The target is an HTH merR-type domain-containing protein from Enterococcus, and the sequence shown may be one domain of it. Proteins of the MerR family are typically bacterial transcription regulators that bind DNA. The binder is a nanobody, numbered here straight along its chain.

Target sequence: MVTIKQIAEQFGVTAHTIRFYEKEKLIAIPRNERGIRDFDEQAVNRMKTILHYRNVGMSLEDIRQVLAHSNDHNFSLNVLARTKDELDRKIEELEETRSYLYRKIAIHKELAEKENLEKLDNEEHAPIHKAE

Starting binder sequence: QVQLQESGGGLVQPGGSLRLSCAASGSIFSAKGVGWYRQAPGKQREPVAISGRGGIINYAEPVKGRFTISRDNAQNKVYLQMNSLKPEDTAVYYCWLESRRTGEDSWGQGTQVTVSS

Predicted structure:
């Protein structure tokens, strides 16, 4: 028997997340005779697919549609293309954010270097004068 | 066991906003997941927002775009910002946390949210 707890641990998610995906009808999970979730191979593979699509930023509604149209590759390509465009835009935004941060670091490095040189100069020649 | 205490509930008019807070007695940074559930009278408790793996957040469809979950790891608090509130949002709201170390769920006692004219 493969329990929801074992699957949650295997995929690094909470059982709450798995039950949420089941409630949203993204996955059908068999029950044993006691009513306890017992993952078969199909449910495990479905869980992998859902998590991979979530990791690339696909919305739950888009995942539902792709899974519902699994035999329509043009439909899936359309959704994946939109997902790619969204991801590419986010990467560009992060690259801009990183560039801003690098500029700030460079500015503060330069100011700190000047500050440190002034401290060394003051220790050697303080308080007489700074034109040498 | 981590103990959870919700606050910030109350009575609000339709279209209003509330911010729920959940204070944890232990680290939320090390939690496997944190989130909010709600239970309306006569209904089963249902998920509202689940914050888990890799920064992935799942919102229930009726609240998507209106509610935002967030954390303050330094203060060990979890928040639910609720905007554009509707009468259908009337429920007791529960904070939960799943421990990474034990795998055990912790639940708060709940805070009442009532949206009414």
């Amino acid at each position: 028997m493969v329990t929801i707890k074992q699957i949650a641990e295997q995929f690094g998610v909470t059982a709450h997340t798995i039950r949420f995906y089941e409630k949203e009808k993204l996955i059908a999970i068999p029950r044993n005779e006691r009513g306890i979730r017992d993952f078969d191979e199909q449910a495990v593979n479905r869980m992998k697919t859902i998590l991979h699509y979530r990791n690339v930023g696909m919305s739950l509604e888009d995942i539902r549609q792709v899974l519902a149209h699994s035999n329509d590759h043009n439909f899936s390509l359309n959704v994946l293309a939109r997902t790619k465009d969204e991801l590419d835009r986010k990467i560009e935004e992060l690259e801009e954010t990183r560039s801003y941060l690098y500029r700030k670091i460079a500015i503060h490095k330069e100011l700190a270097e000047k500050e440190n040189l002034e401290k060394l100069d003051n220790e050697e020649h303080a308080p007489i004068h700074k034109a040498e | 066991q981590v103990q959870l205490q919700e606050s910030g509930g109350g009575l609000v008019q339709p279209g209003g906003s509330l911010r729920l807070s959940c204070a944890a007695s232990g680290s939320i940074f090390s939690a496997k997941g944190v989130g909010w559930y709600r239970q309306a009278p006569g209904k089963q408790r249902e998920p509202v927002a689940i914050s888990g793996r890799g920064g992935i957040i799942n919102y229930a469809e009726p609240v998507k775009g209106r509610f935002t979950i967030s954390r303050d790891n330094a203060q060990n608090k979890v928040y639910l910002q609720m905007n554009s509130l509707k009468p259908e949002d009337t429920a007791v709201y529960y904070c939960w946390l799943e421990s990474r170390r034990t795998g055990e769920d912790s639940w708060g006692q709940g805070t009442q949210v009532t949206v009414s004219s």

The site poses a mixed chemical problem. The target offers greasy surface from Val13, Phe20, Leu51 and Leu60, but sets it among polar and charged groups: Thr14, His16, Tyr21, Lys23 and Arg54. A binder has to cover the first without stranding the second. The starting nanobody places Ile50 against target His16 and Phe20, Asn58 beside Phe20, Tyr21 and Arg54, and Asp105 on His16, while its Lys32 side chain reaches the backbone of Val13. The structures and the outcomes below all come from computation; they are plausible expectations, and none has been measured.

### Isoleucine 56 to valine, aspartate 105 to phenylalanine

This variant shortens a CDR2 side chain and swaps an acid for an aromatic ring in CDR3. Affinity annotation (isoleucine 56 to valine, aspartate 105 to phenylalanine): a large predicted decline from the parent sequence, which stays as it was. In the parent, Ile56 lies against target Arg54 and Asn55, and Asp105 hydrogen-bonds to His16. The variant yields no reliable placement on the target. Losing the acid beside a polar histidine may contribute, but the pair cannot be separated here.

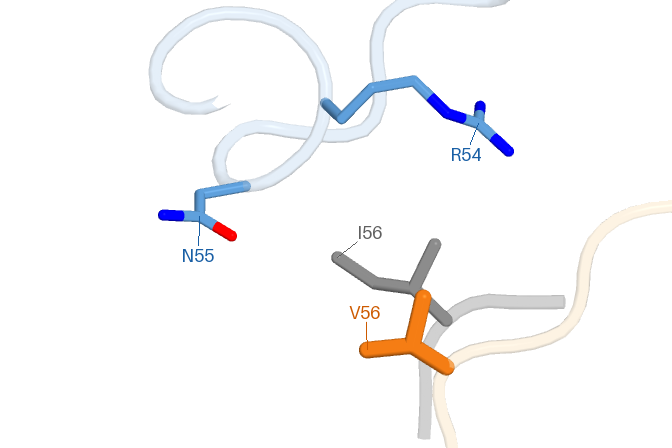
Isoleucine 56 to valine, laid onto the earlier design's pose, with the old side chain gray, the new one orange, and target Arg54 and Asn55 blue. The close-ups each come from a single predicted structure, whose polar contacts are dashed; some don't hold up in repeat predictions, and the text doesn't count them.

### Serine 99 to aspartate

This single substitution puts a negative charge in CDR3. The effect of serine 99 to aspartate on binding, judged against the parent sequence, is predicted to be an improvement, and aspartate 99 is carried forward. Neither the serine nor the aspartate holds a lasting contact with the target, so the contacts do not explain the gain.

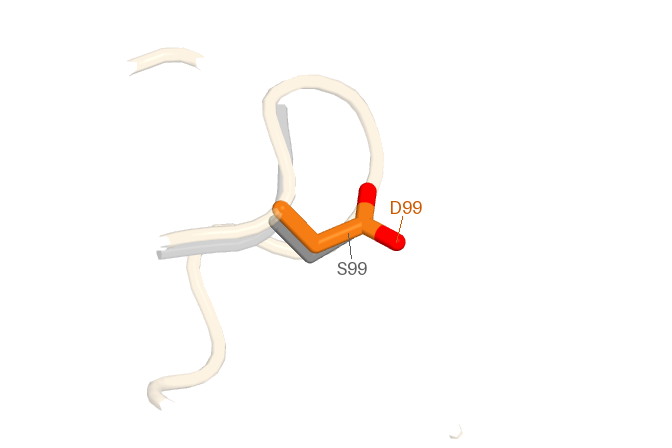
Serine 99 to aspartate, with no target residue close enough to be drawn.

### Asparagine 58 to alanine

Here a polar CDR2 side chain is cut back to a methyl group. Where asparagine 58 to alanine is made, this binder's predicted affinity slips a long way, and the parent sequence is kept. Asn58 rests on target Phe20 and Tyr21 and hydrogen-bonds to Tyr21 and Arg54. Alanine can form no side-chain hydrogen bonds, which probably matters beside two polar partners; the model no longer settles on a trustworthy pose.

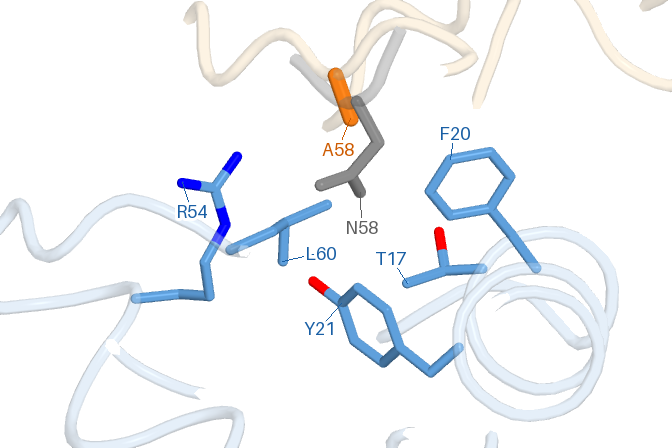
Asparagine 58 to alanine, laid onto the earlier design's pose, with target Thr17, Phe20, Tyr21, Arg54 and Leu60.

### Glutamate 98 to glycine, aspartate 105 to serine

Both substitutions fall in CDR3 and remove an acid. The variant with glutamate 98 to glycine and aspartate 105 to serine is thought to leave this binder far less able to bind the target, so neither is adopted. In the parent, Glu98 sits against target Thr14 and Asp105 hydrogen-bonds to His16. With both changed, the predicted docking becomes unreliable. Two side chains shrink and two negative charges vanish, a likely cost, though its division between the positions is unknown.

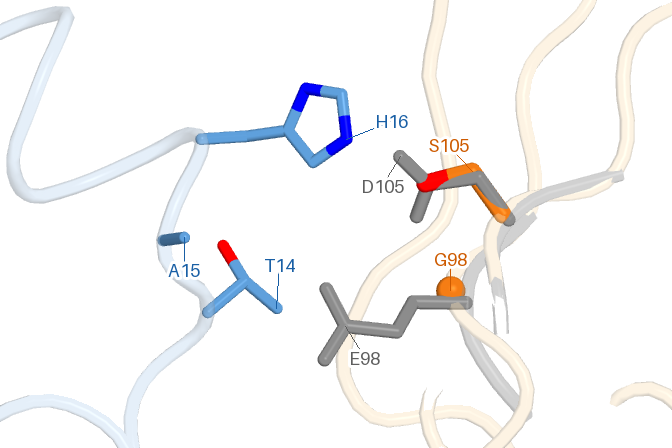
Glutamate 98 to glycine and aspartate 105 to serine, laid onto the earlier design's pose, with target Thr14, Ala15 and His16.

### Asparagine 58 to tryptophan

The same CDR2 position now receives a large aromatic side chain. Affinity annotation (asparagine 58 to tryptophan): a large predicted decline from the parent sequence, which is unchanged. The asparagine's hydrogen bonds to target Tyr21 and Arg54 have no dependable replacement, since the variant gives no pose worth trusting. Tryptophan is much bulkier and mostly nonpolar, a probable mismatch for a spot that asparagine fills with polar contacts.

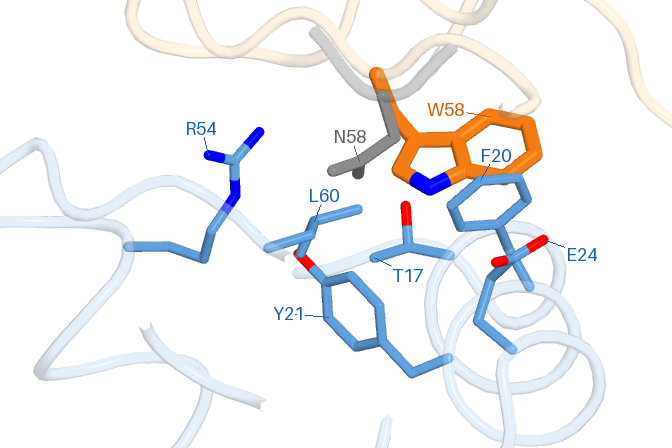
Asparagine 58 to tryptophan, laid onto the earlier design's pose, with target Thr17, Phe20, Tyr21, Glu24, Arg54 and Leu60.

### Glycine 33 to serine

This substitution adds a small hydroxyl-bearing side chain in CDR1. The effect of glycine 33 to serine on binding, judged against the parent sequence, is predicted to be a large reduction, and glycine 33 remains. The glycine only grazes target Thr14, and with serine the binding mode is no longer predicted with confidence. So slight a contact does not account for so large a fall; intolerance of any added side chain is one possibility.

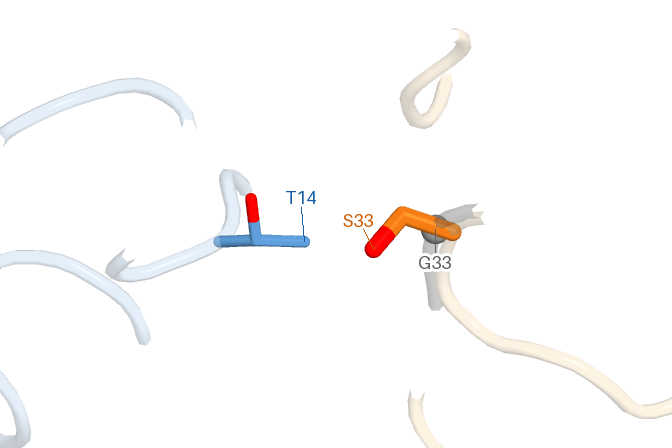
Glycine 33 to serine, with target Thr14.

### Isoleucine 56 to leucine, asparagine 58 to aspartate

Two CDR2 positions change together: one greasy side chain is reshaped, and a neutral one becomes an acid. Where isoleucine 56 to leucine and asparagine 58 to aspartate are made, this binder's predicted affinity climbs, and both are carried forward. Asp58 keeps its place on target Phe20 and Tyr21 and its hydrogen bond to Tyr21, and now forms a salt bridge with Arg54. Leu56 still lies on Arg54 but leaves Asn55, while Lys32 loses its hydrogen bond to the Val13 backbone. Pairing opposite charges is the likeliest source of the gain, though leucine's share is untested.

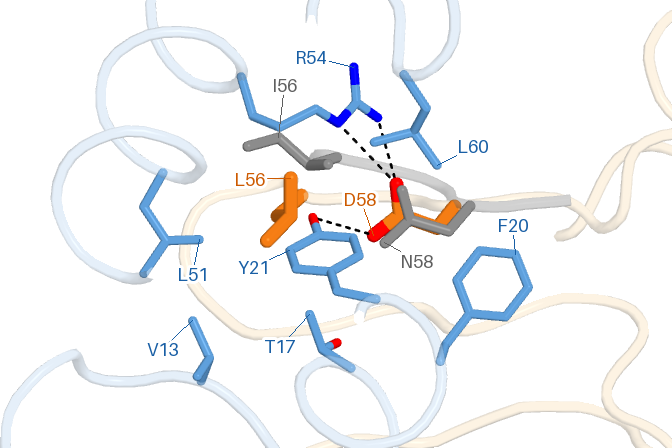
Isoleucine 56 to leucine and asparagine 58 to aspartate, with target Val13, Thr17, Phe20, Tyr21, Leu51, Arg54 and Leu60.

### Arginine 53 to glycine, glycine 54 to proline

These neighbors in CDR2 exchange a long charged side chain for none, and a flexible residue for a rigid one. The variant with arginine 53 to glycine and glycine 54 to proline is thought to leave this binder better able to bind the target, and it becomes the new parent sequence. Gly53 and Pro54 themselves just brush target Gly12. Elsewhere, Lys32 regains its hydrogen bond to the Val13 backbone, and the backbones of Gly52 and target Thr14 join in another. Proline's stiffness may help hold the loop, but the two effects are not isolated.

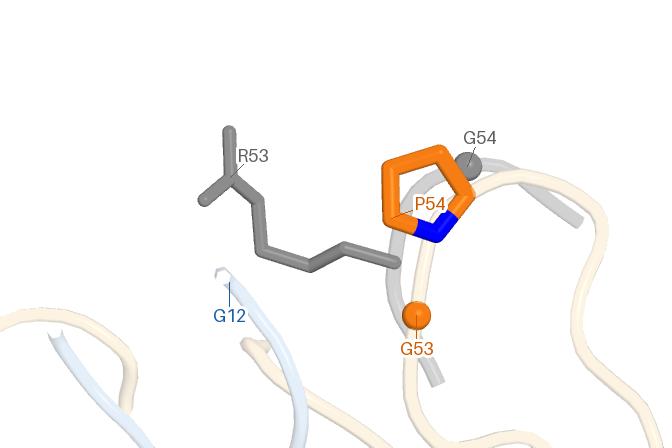
Arginine 53 to glycine and glycine 54 to proline, with target Gly12.

### Aspartate 58 to tyrosine, tyrosine 59 to tryptophan

Adjacent CDR2 residues both change, the first from acid to aromatic and the second to a larger aromatic. Affinity annotation (aspartate 58 to tyrosine, tyrosine 59 to tryptophan): a large predicted decline from the parent sequence, which is retained. Asp58 had bridged to target Arg54, while Tyr59 barely met Phe20. The variant has no well-defined predicted pose. Tyrosine carries no negative charge to offer Arg54, a likely part of the loss, though tryptophan 59 may add to it.

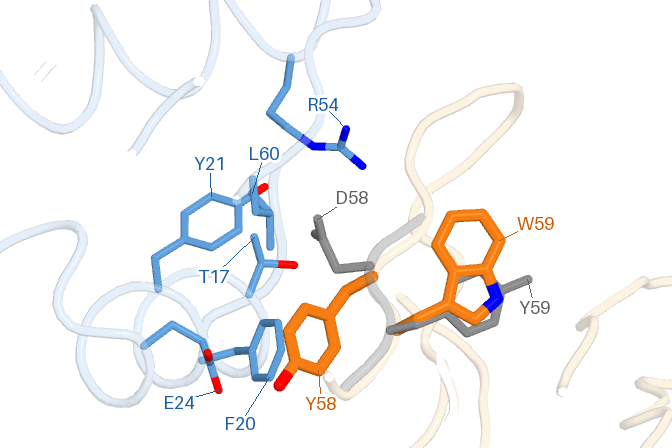
Aspartate 58 to tyrosine and tyrosine 59 to tryptophan, laid onto the earlier design's pose, with target Thr17, Phe20, Tyr21, Glu24, Arg54 and Leu60.

### Aspartate 105 to phenylalanine

This CDR3 substitution is now made alone. The effect of aspartate 105 to phenylalanine on binding, judged against the parent sequence, is predicted to be a reduction, and aspartate stays. Phe105 still lies against target His16 but loses the hydrogen bond to it. Glu98 gains a hydrogen bond to Thr14, while Lys32 gives up its packing there. A nonpolar ring probably cannot repay the lost polar contact with histidine.

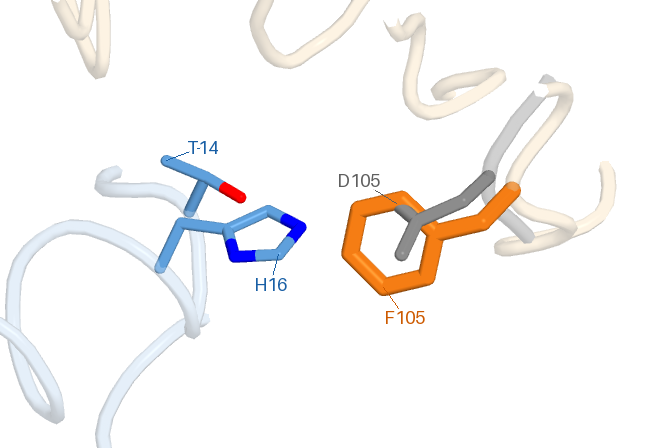
Aspartate 105 to phenylalanine, with target Thr14 and His16.

### Isoleucine 57 to methionine, aspartate 105 to serine

One CDR2 side chain becomes longer and more flexible, and the CDR3 acid becomes a small alcohol. Where isoleucine 57 to methionine and aspartate 105 to serine are made, this binder's predicted affinity slips, and the parent sequence stands. The backbone of residue 57 keeps its hydrogen bond to target Arg54. Ser105 also keeps a hydrogen bond to His16 but no longer packs on it. Serine's smaller size and lack of charge may weaken that contact; any effect of methionine is unresolved.

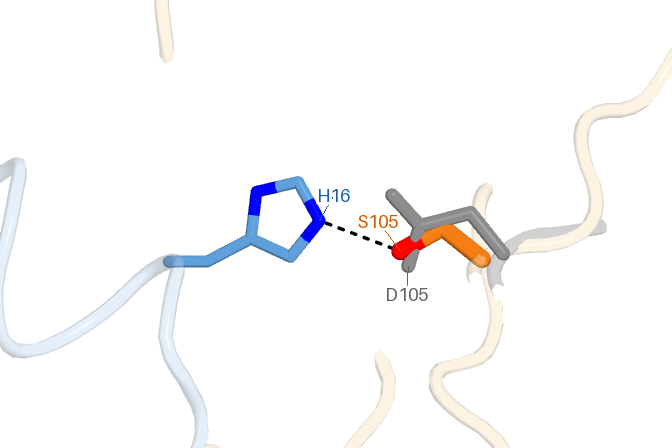
Aspartate 105 to serine, with target His16.

### Leucine 56 to tyrosine

A branched greasy side chain in CDR2 gives way to a larger aromatic one with a hydroxyl. The leucine 56 to tyrosine variant is thought to leave this binder less able to bind the target, so leucine is kept. Leu56 lies on target Val13 and Arg54; Tyr56 holds Arg54 but trades Val13 for Leu51. The larger side chain may fit less well here, though the contacts alone do not show why the trade is unfavorable.

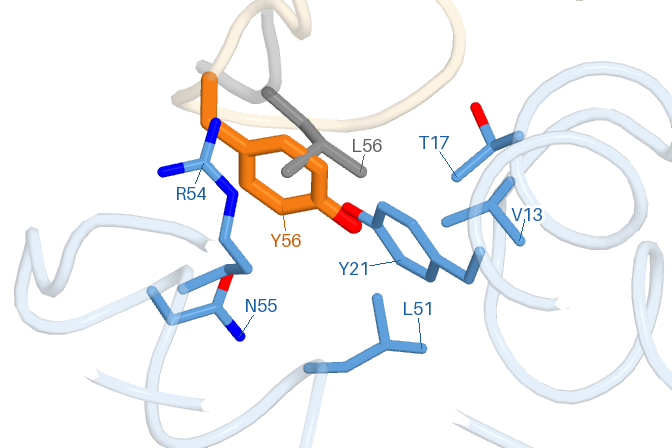
Leucine 56 to tyrosine, with target Val13, Thr17, Tyr21, Leu51, Arg54 and Asn55.

### Aspartate 58 to isoleucine

This CDR2 substitution replaces the acid with a purely greasy side chain. Affinity annotation (aspartate 58 to isoleucine): a large predicted decline from the parent sequence, which does not change. Ile58 still covers target Phe20 and Tyr21 and adds Leu60, but the hydrogen bond to Tyr21 and the salt bridge with Arg54 disappear. Leu56 also leaves Arg54, and Lys32 leaves Thr14. Extra greasy contact apparently does not pay for the lost charge pairing.

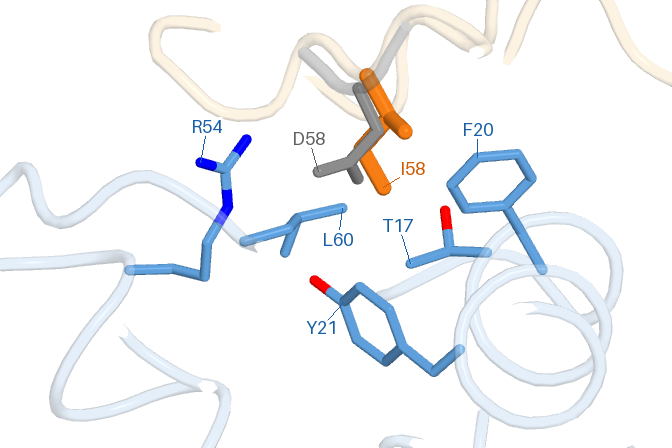
Aspartate 58 to isoleucine, with target Thr17, Phe20, Tyr21, Arg54 and Leu60.

### Glycine 52 to methionine, aspartate 105 to phenylalanine

A long side chain enters CDR2 at a bare glycine, alongside the aromatic swap in CDR3. The effect of glycine 52 to methionine with aspartate 105 to phenylalanine on binding, judged against the parent sequence, is predicted to be a large reduction, and neither is adopted. Gly52 had shared a backbone hydrogen bond with target Thr14; now no pose is predicted reliably. Phenylalanine 105 alone costs less against this same parent, so methionine's bulk probably adds harm.

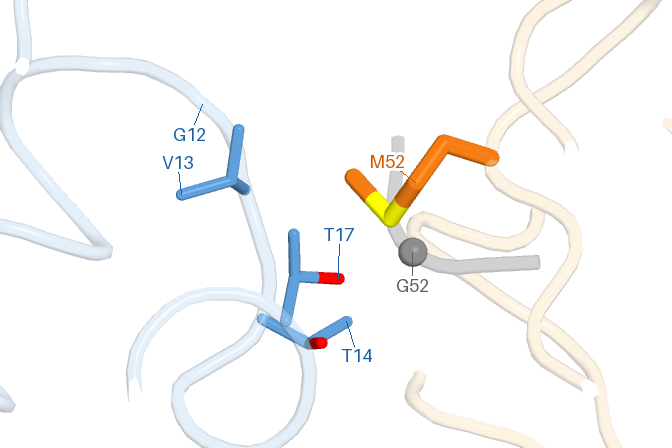
Glycine 52 to methionine, with target Gly12, Val13, Thr14 and Thr17.

### Isoleucine 50 to asparagine, aspartate 105 to tyrosine

A greasy CDR2 side chain turns polar while the CDR3 acid turns aromatic. Where isoleucine 50 to asparagine and aspartate 105 to tyrosine are made, this binder's predicted affinity slips sharply, leaving the parent sequence in place. Ile50 had covered target His16 and Phe20, and Asp105 had hydrogen-bonded to His16. The variant's placement is too uncertain to read. A polar side chain is probably a poor match for Phe20, but the two changes remain entangled.

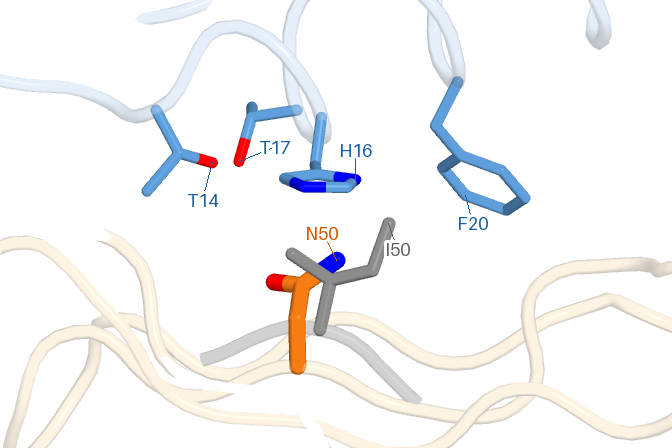
Isoleucine 50 to asparagine, laid onto the earlier design's pose, with target Thr14, His16, Thr17 and Phe20.

### What this target wants from a binder

The best design overall carries aspartate 99, leucine 56, aspartate 58, glycine 53 and proline 54. Its predicted gain over the starting binder is large, though confidence in the modelled interface is only moderate.

Final binder sequence: QVQLQESGGGLVQPGGSLRLSCAASGSIFSAKGVGWYRQAPGKQREPVAISGGPGLIDYAEPVKGRFTISRDNAQNKVYLQMNSLKPEDTAVYYCWLEDRRTGEDSWGQGTQVTVSS

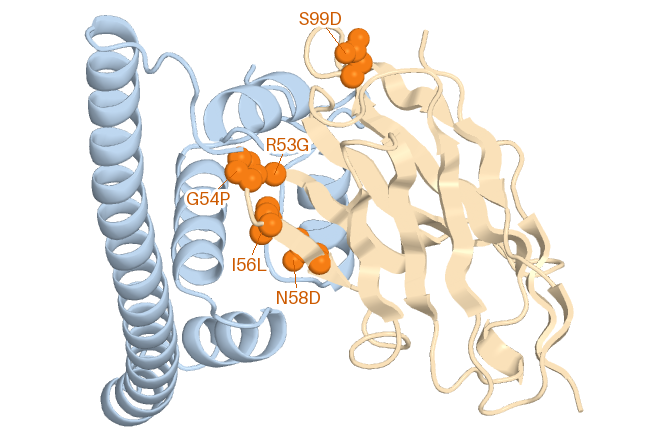
The whole final complex, with the target pale blue, the binder pale orange, and the side chains that differ from the start shown as orange spheres.

The predictions favor an acid at position 58, where it can meet target Arg54 and Tyr21 while resting on Phe20. Alanine, tryptophan and isoleucine each fare far worse there alone, and tyrosine does so alongside a second change. At 105, aspartate is the best choice seen against His16: phenylalanine is worse alone, and serine and tyrosine appear only in losing combinations.

Between these anchors, the model favors a greasy side chain at 50 over Phe20, though asparagine was never tested there alone. Leucine suits 56 better than tyrosine, but its advantage over isoleucine is unproven because it arrived with aspartate 58. Glycine is best kept at 33 and, more tentatively, at 52, where the backbone meets Thr14. Glycine 53 and proline 54 are worth keeping as a pair, and aspartate 99 is worth keeping even though its benefit is unexplained.

Above all, the predictions advise against trading polar contacts with Arg54, Tyr21 or His16 for greasy or aromatic bulk.